The binder covers a mostly helical surface of bacterial chorismate mutase, where exposed hydrophobic side chains lie among arginines and glutamates. It is an 87-residue minibinder, and each round applies substitutions to the best design so far, carrying them forward only if they improve on it. All structures and changes in binding here are computed predictions, with no measurement to confirm them.

Target sequence: MTTKKPAECTGMGDIRSEIDRIDQRIIALLGERAGYVHAAAAFKASEDGVRAPERFRTMLEARRDWAEQAGLDGDMVEKLYRDLVEYFIQKELGQFRENSSLRERS

Starting binder: SILKLAEELQEVMKIFKEKIDKMEELKHFRKNFSEFQEDFNRLVKNGLIEEEDLELMKRILSIFFWYELGDALSDEELEFVEKVLSQ

Here is the predicted structure of the unmutated complex.
Amino acid sequence: MTTKKPAECTGMGDIRSEIDRIDQRIIALLGERAGYVHAAAAFKASEDGVRAPERFRTMLEARRDWAEQAGLDGDMVEKLYRDLVEYFIQKELGQFRENSSLRERS
Amino acid sequence: SILKLAEELQEVMKIFKEKIDKMEELKHFRKNFSEFQEDFNRLVKNGLIEEEDLELMKRILSIFFWYELGDALSDEELEFVEKVLSQ
């Protein structure tokens, strides 16, 4: 079999292999998501009458619902997505610092 | 004009810094946001601001607005911020 259900695993080797497979897919999807997050900033002026904070809360509520449908704690998954946002903000702030340093040296 | 937008963005940054400084849940941004503000202000003062700097600034401030600060702003602050960032 290409995958084993949890009950089909016969030792830590099987468990580690399945978790590694899943984690690689999760990380690849986060990388793909990062591309869309970067691209989204260009469209802020084209939003239809719904304020940004309201859209963000609606998006977080959906993630909480999806988490609970998957058997996960909604609070934990919400924190995960807030931490992702923090990562991207810190990355952009760092990029600006680097760009400003280069501008001043030239 | 570039200078007018830069000055409006400086005002948006002041509003955001005040909120970040007051909100415990945003304390991990305080150092980097303060450095961001200082760097931008220095580029404006030294006449080094270019259009791509304003675009990156709008992106960063829009991310803060969308994900962290929208609920902390008064209706008046929201109106001003939305106006500036939509330019």

## Round 1: I60F

Problem: Does I60F weaken or strengthen predicted binding?

Solution: It weakens it greatly. The binder's Ile60 rests against target Glu92, Leu93 and Phe96, while the variant has no reliable placement. The ring may be too bulky here.

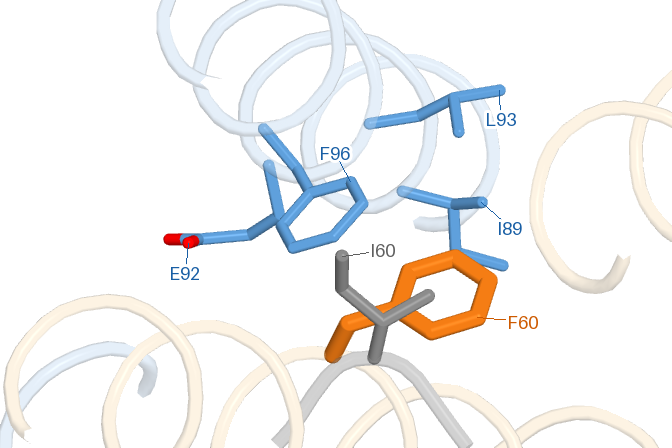
I60F near Ile89, Glu92, Leu93 and Phe96, with the old side chain gray, the new one orange and target residues blue. Throughout, dashed lines are the polar contacts of just the one model drawn; some don't hold up in repeat predictions, and the text doesn't count them.

## Round 2: F40L, R42L, E52Y

Problem: Is the F40L, R42L, E52Y variant predicted to bind less well?

Solution: Yes, less well. Binder Phe40 originally meets target Phe96, Arg42 pairs with target Glu104, and Glu52 grazes target Arg103. The new arrangement is uncertain, and no single substitution can be blamed.

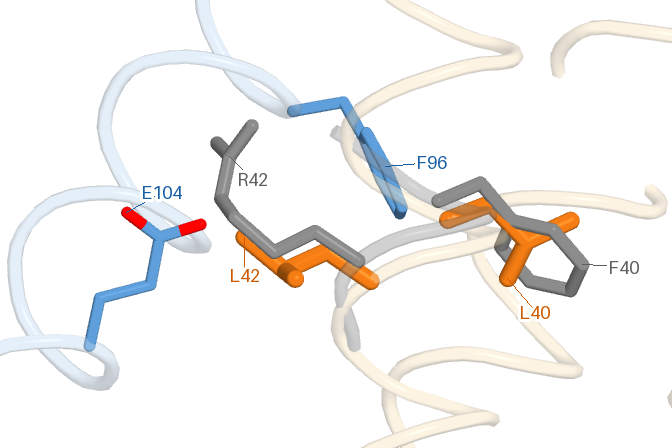
R42L and F40L beside target Phe96 and Glu104.

## Round 3: L78K

Problem: Would you keep L78K or drop it?

Solution: Either way; predicted binding hardly shifts, so leucine stays. Binder Leu78 leans on target Arg51, which lysine only brushes, suggesting that this contact contributes little.

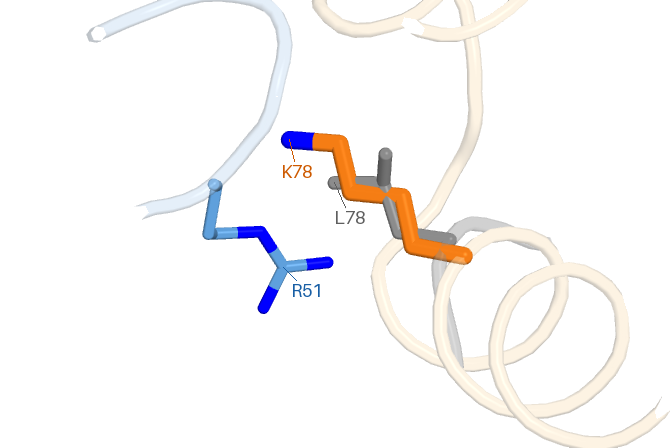
L78K beside target Arg51.

## Round 4: L48D

Problem: Is predicted binding gained or reduced with L48D?

Solution: Reduced. Leu48, in a binder loop, lies against target Glu104. Aspartate might repel that acid, though the variant's structure is too uncertain to tell.

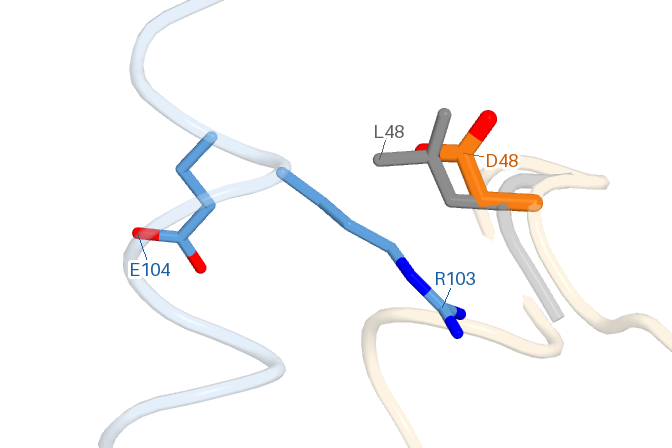
L48D beside target Arg103 and Glu104.

## Round 5: L48E

Problem: Is complex formation favored or disfavored by L48E?

Solution: Disfavored, in the prediction, again without a dependable structure. A longer acid also fails to replace leucine, consistent with negative charge being unwelcome beside target Glu104.

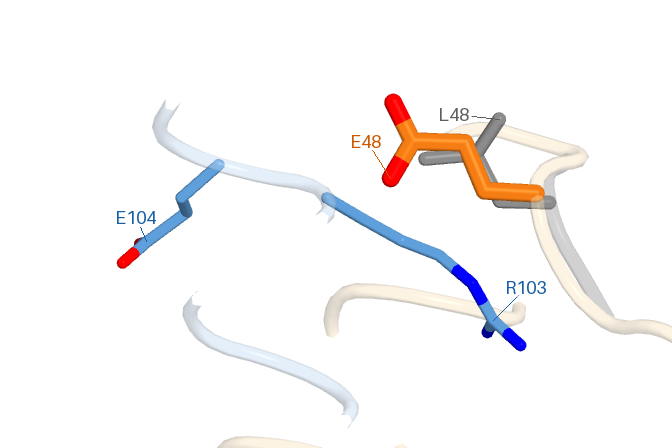
L48E beside target Arg103 and Glu104.

## Round 6: I60Y

Problem: Tighter or looser binding after I60Y?

Solution: Much looser, as modelled, with no clear docking arrangement. Like phenylalanine, tyrosine probably overfills the space isoleucine occupies against target Leu93 and Phe96.

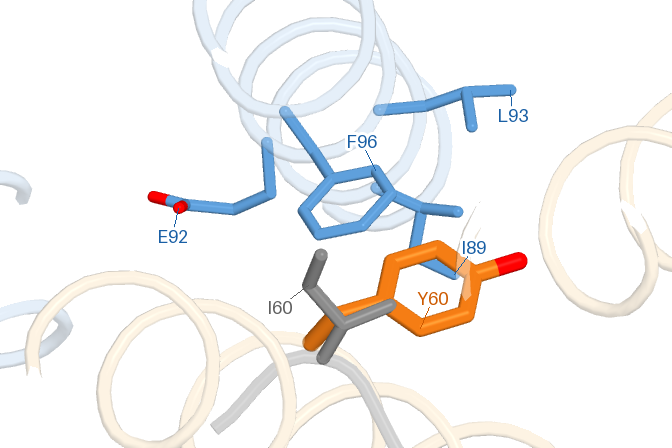
I60Y among target Ile89, Glu92, Leu93 and Phe96.

## Round 7: E35D, W66E, L78Y

Problem: Do E35D, W66E and L78Y together weaken or strengthen predicted binding?

Solution: They strengthen it greatly and are carried forward. Binder Asp35 retains the salt bridge to target Arg97. Glu66 touches target Ala52, as tryptophan did, and adds a bridge to target Arg55. Tyr78 stays against target Arg51, and can now hydrogen-bond to the target's Ala52 backbone. These polar additions may explain the gain, although binder Asp71 loses its bridge to target Arg57 and individual contributions are unknown.

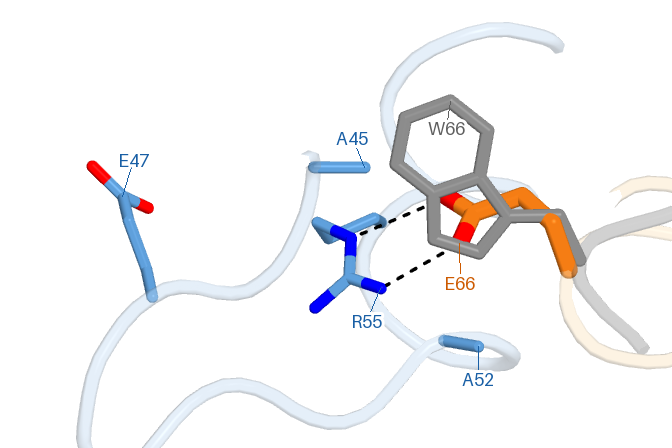
W66E with target Ala45, Glu47, Ala52 and Arg55.

## Round 8: I60Q

Problem: Is the I60Q variant expected to bind less well than the best design so far?

Solution: Yes, far less well, and its placement is unresolved. Glutamine has no ring but is polar, so the patch at target Leu93 and Phe96 seems to need both isoleucine's shape and its hydrophobicity.

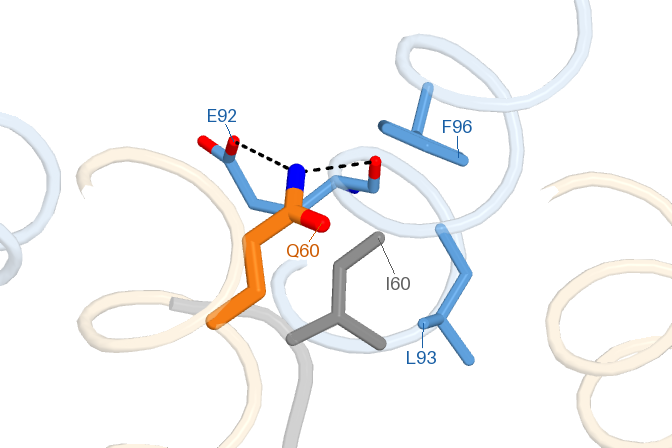
I60Q beside target Glu92, Leu93 and Phe96.

## Round 9: F65L

Problem: Would you keep F65L or drop it?

Solution: Keep it; predicted binding improves. Phenylalanine only skims target Ala52, and leucine only skims target Pro53. Binder Asp71 regains its bridge to target Arg57 while Glu66 loses its bridge to target Arg55, so the contacts offer no clear explanation.

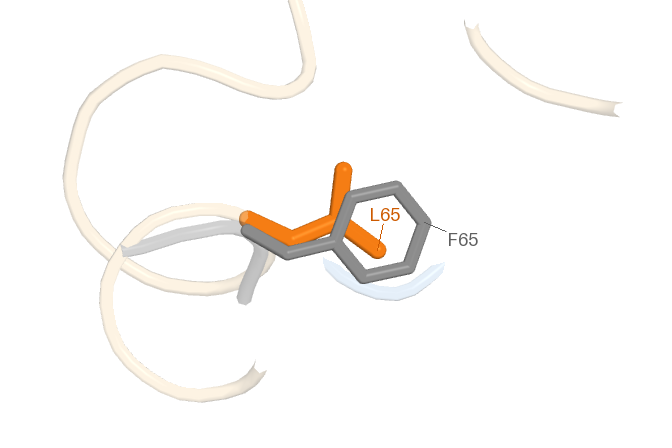
F65L, with no target residue near enough to draw.

## Round 10: Y67D

Problem: Is modelled binding gained or reduced with Y67D?

Solution: Reduced. Both side chains contact target Phe56 and Val85, but a small, charged aspartate probably suits these oily neighbors less well than an aromatic ring.

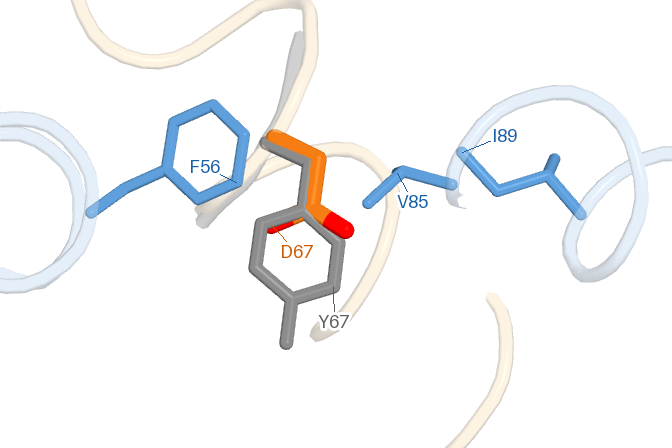
Y67D beside target Phe56, Val85 and Ile89.

## Round 11: I63Y

Problem: Does I63Y favor or disfavor complex formation?

Solution: It is predicted to favor it and is kept. Binder Ile63 contacts target Ile89, whereas tyrosine also reaches target Val37 and Glu92. Binder Tyr67 now meets Ile89 too. The broader packing plausibly helps.

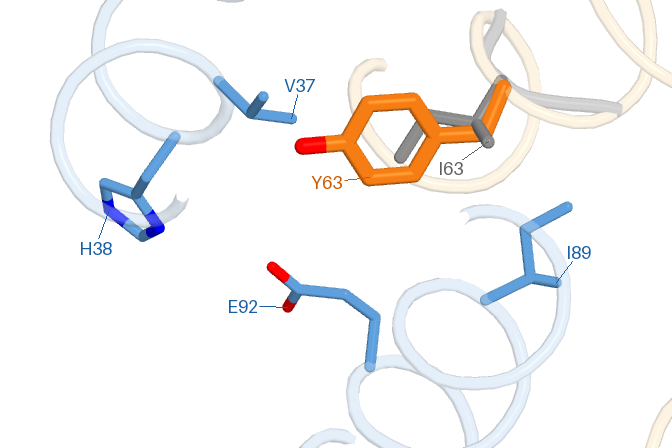
I63Y among target Val37, His38, Ile89 and Glu92.

## Round 12: D35E, R42I, E52Q

Problem: Tighter or looser predicted binding after D35E, R42I and E52Q?

Solution: Looser. Binder Glu35 preserves the pairing with target Arg97, but Ile42 and Gln52 give up salt bridges to target Glu104 and Arg103. Binder Asp39 also leaves target Ser100. These losses may share responsibility.

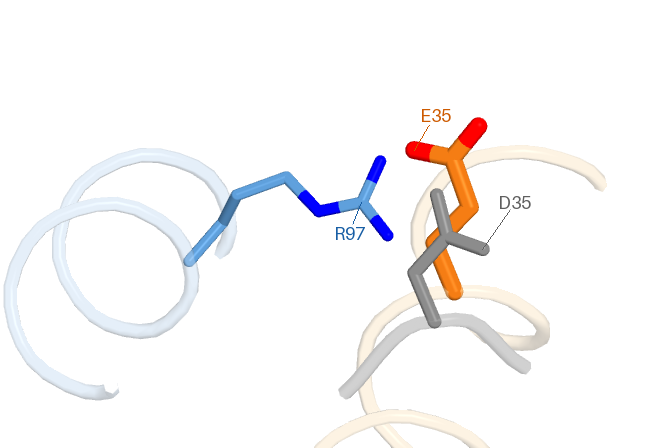
D35E beside target Arg97.

## Round 13: D35S, E50Q, S86N

Problem: Do D35S, E50Q and S86N weaken or strengthen predicted binding?

Solution: Neither; it is about steady, so they are left behind. Binder Ser35 loses the bridge to target Arg97, Gln50 trades a bridge to target Arg103 for a hydrogen bond, and Asn86 scarcely reaches the target. Some salt bridges appear dispensable.

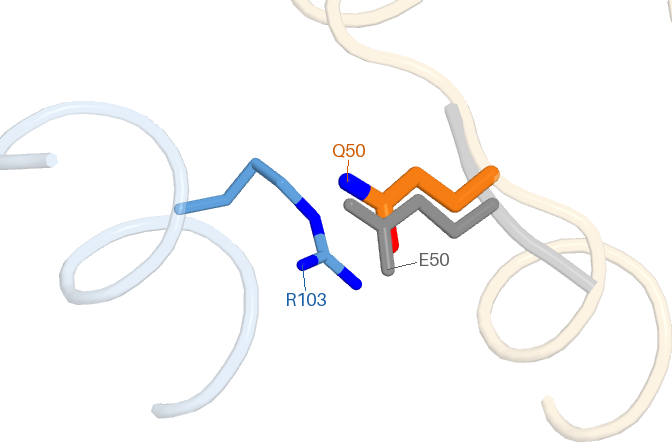
E50Q beside target Arg103.

## Round 14: F64L

Problem: Is the F64L variant predicted to bind less well?

Solution: Yes, less well. Binder Phe64 spans target Ile89 and Leu93, while the smaller leucine reaches only Ile89, probably leaving the hydrophobic surface less well covered.

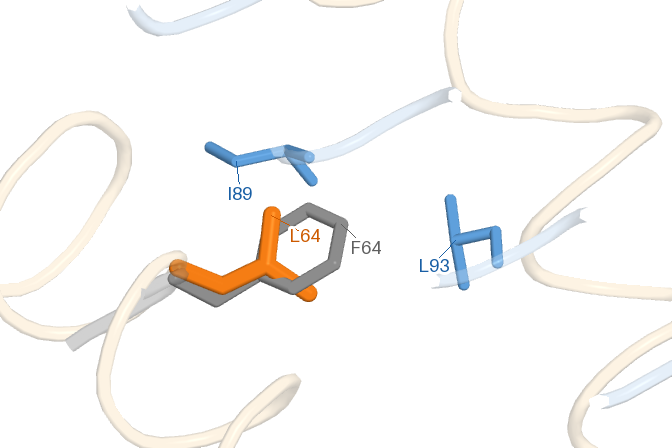
F64L beside target Ile89 and Leu93.

## Round 15: M57A, Y63D, E79L

Problem: Would you keep or drop the M57A, Y63D, E79L variant?

Solution: Keep it; computed binding improves, though the contacts do not readily say why. Binder Asp63 retains target Ile89 but loses Val37 and sits near the like-charged Glu92. Binder positions 57 and 79 remain marginal. Elsewhere, binder Asp53 and Arg59 settle against target Phe96 and Glu92, respectively, which might compensate.

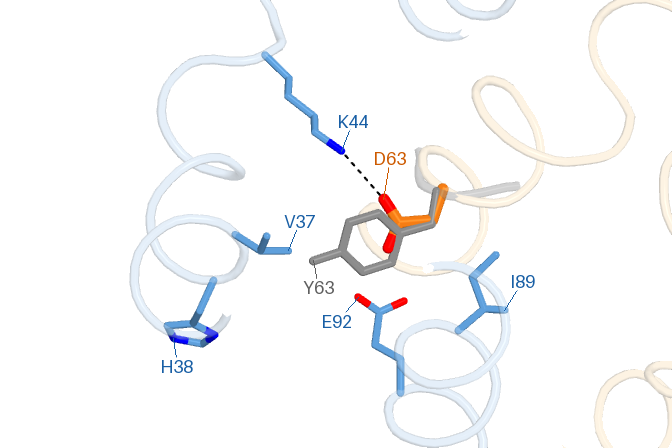
Y63D among target Val37, His38, Lys44, Ile89 and Glu92.

## Round 16: D35E, D63L, Y78F

Problem: Is predicted binding gained or reduced with D35E, D63L and Y78F?

Solution: Sharply reduced. Binder Glu35 still pairs with target Arg97, and Leu63 still meets target Ile89. Binder Phe78, lacking the hydroxyl, loses the hydrogen bond to target Ala52 and also its contact with Pro53. That is a plausible cause, but it is not tested alone.

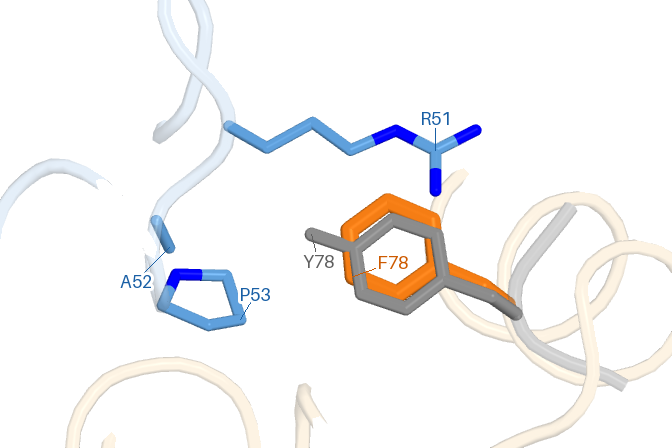
Y78F beside target Arg51, Ala52 and Pro53.

## Round 17: D39N, E50L, Y78H

Problem: Is complex formation favored or disfavored by D39N, E50L and Y78H?

Solution: Strongly disfavored, as computed. The binder's neutral Asn39 and Leu50 forfeit bridges to target Arg97 and Arg103, and His78 loses tyrosine's hold on target Arg51 and Ala52. Any of these could contribute.

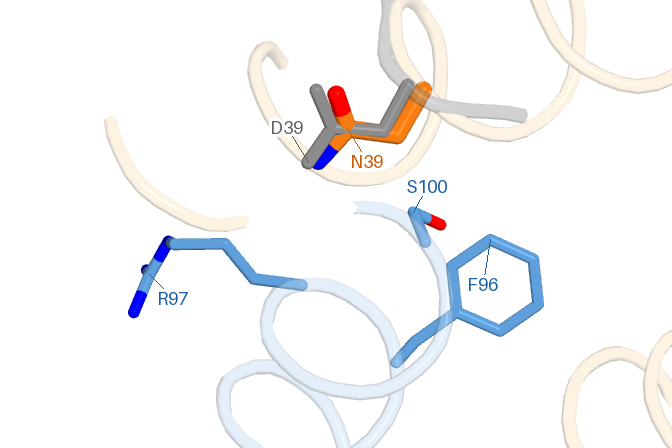
D39N beside target Phe96, Arg97 and Ser100.

## Round 18: D71E

Problem: Tighter or looser predicted binding after D71E?

Solution: Neither, really, so aspartate stays. Both acids rest on target Pro53 and pair with target Arg57, suggesting room for either length.

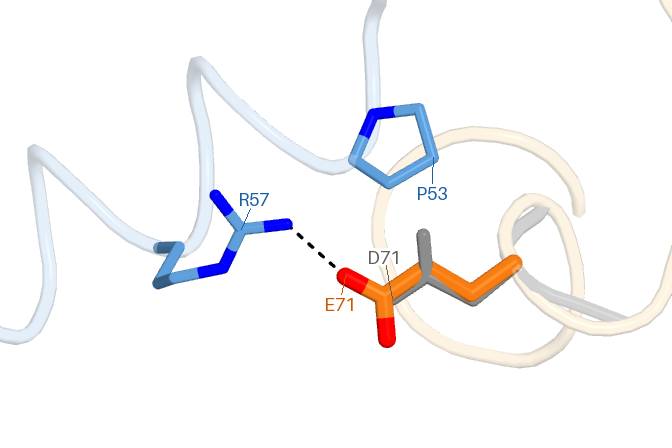
D71E beside target Pro53 and Arg57.

## Round 19: F29S

Problem: Does F29S weaken or strengthen modelled binding?

Solution: It weakens it greatly. Binder Phe29 lies across target Glu86, Ile89 and Gln90. Serine makes no lasting contact and the binder shifts, suggesting that the ring is an anchor.

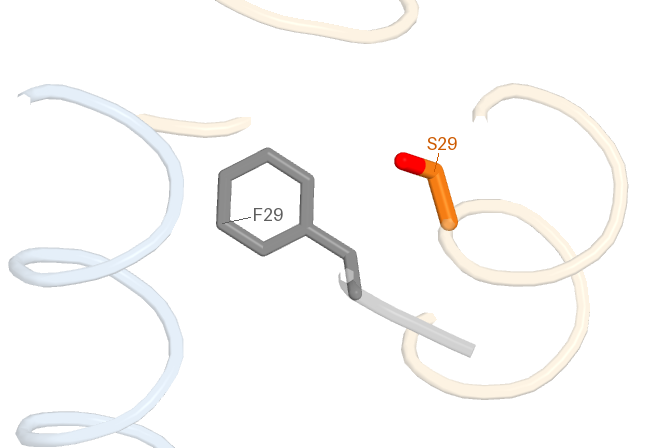
F29S, with the old binder overlaid on the new pose and no target residue near enough to draw.

## What this target wants

The best design overall comes from round 15 and is predicted to bind far better than the start. It carries E35D, M57A, I63D, F65L, W66E, L78Y and E79L.

Final binder: SILKLAEELQEVMKIFKEKIDKMEELKHFRKNFSDFQEDFNRLVKNGLIEEEDLELAKRILSDFLEYELGDALSDEEYLFVEKVLSQ

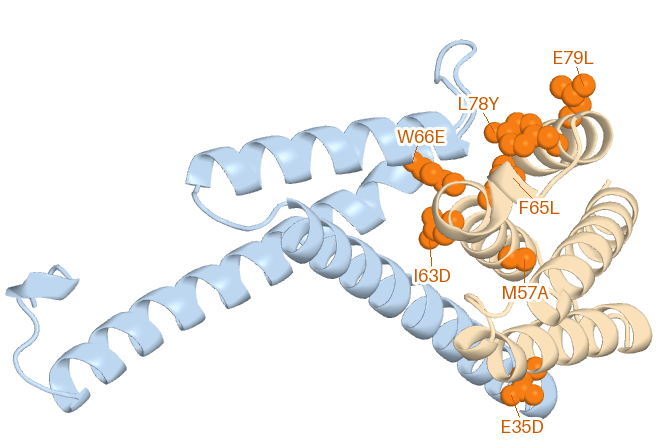
The final complex, with the target pale blue, the binder pale orange and side chains that differ from the start as orange spheres.

The predictions favor well-fitted hydrophobic cover over the target helix bearing Val85, Ile89, Leu93 and Phe96. On the binder, that means aromatic rings at 29, 64 and 67 and a compact isoleucine at 60, with Phe36 and Phe40 also lining this surface.

Around that core, they favor designs with binder Tyr78 hydrogen-bonding to the target's Ala52 backbone, and with binder Asp39, Arg42 and Glu52 facing opposite charges, although this evidence comes from grouped substitutions. The same caution applies to binder Asp63 and Glu66, the latter pairing with target Lys44 in the final complex. Taken singly, tyrosine beats isoleucine at binder position 63, leucine beats phenylalanine at 65, and either acid serves at 71.

In the binder, the predictions argue against acids at 48, aspartate at 67, rings or glutamine at 60, and smaller replacements for Phe29 or Phe64.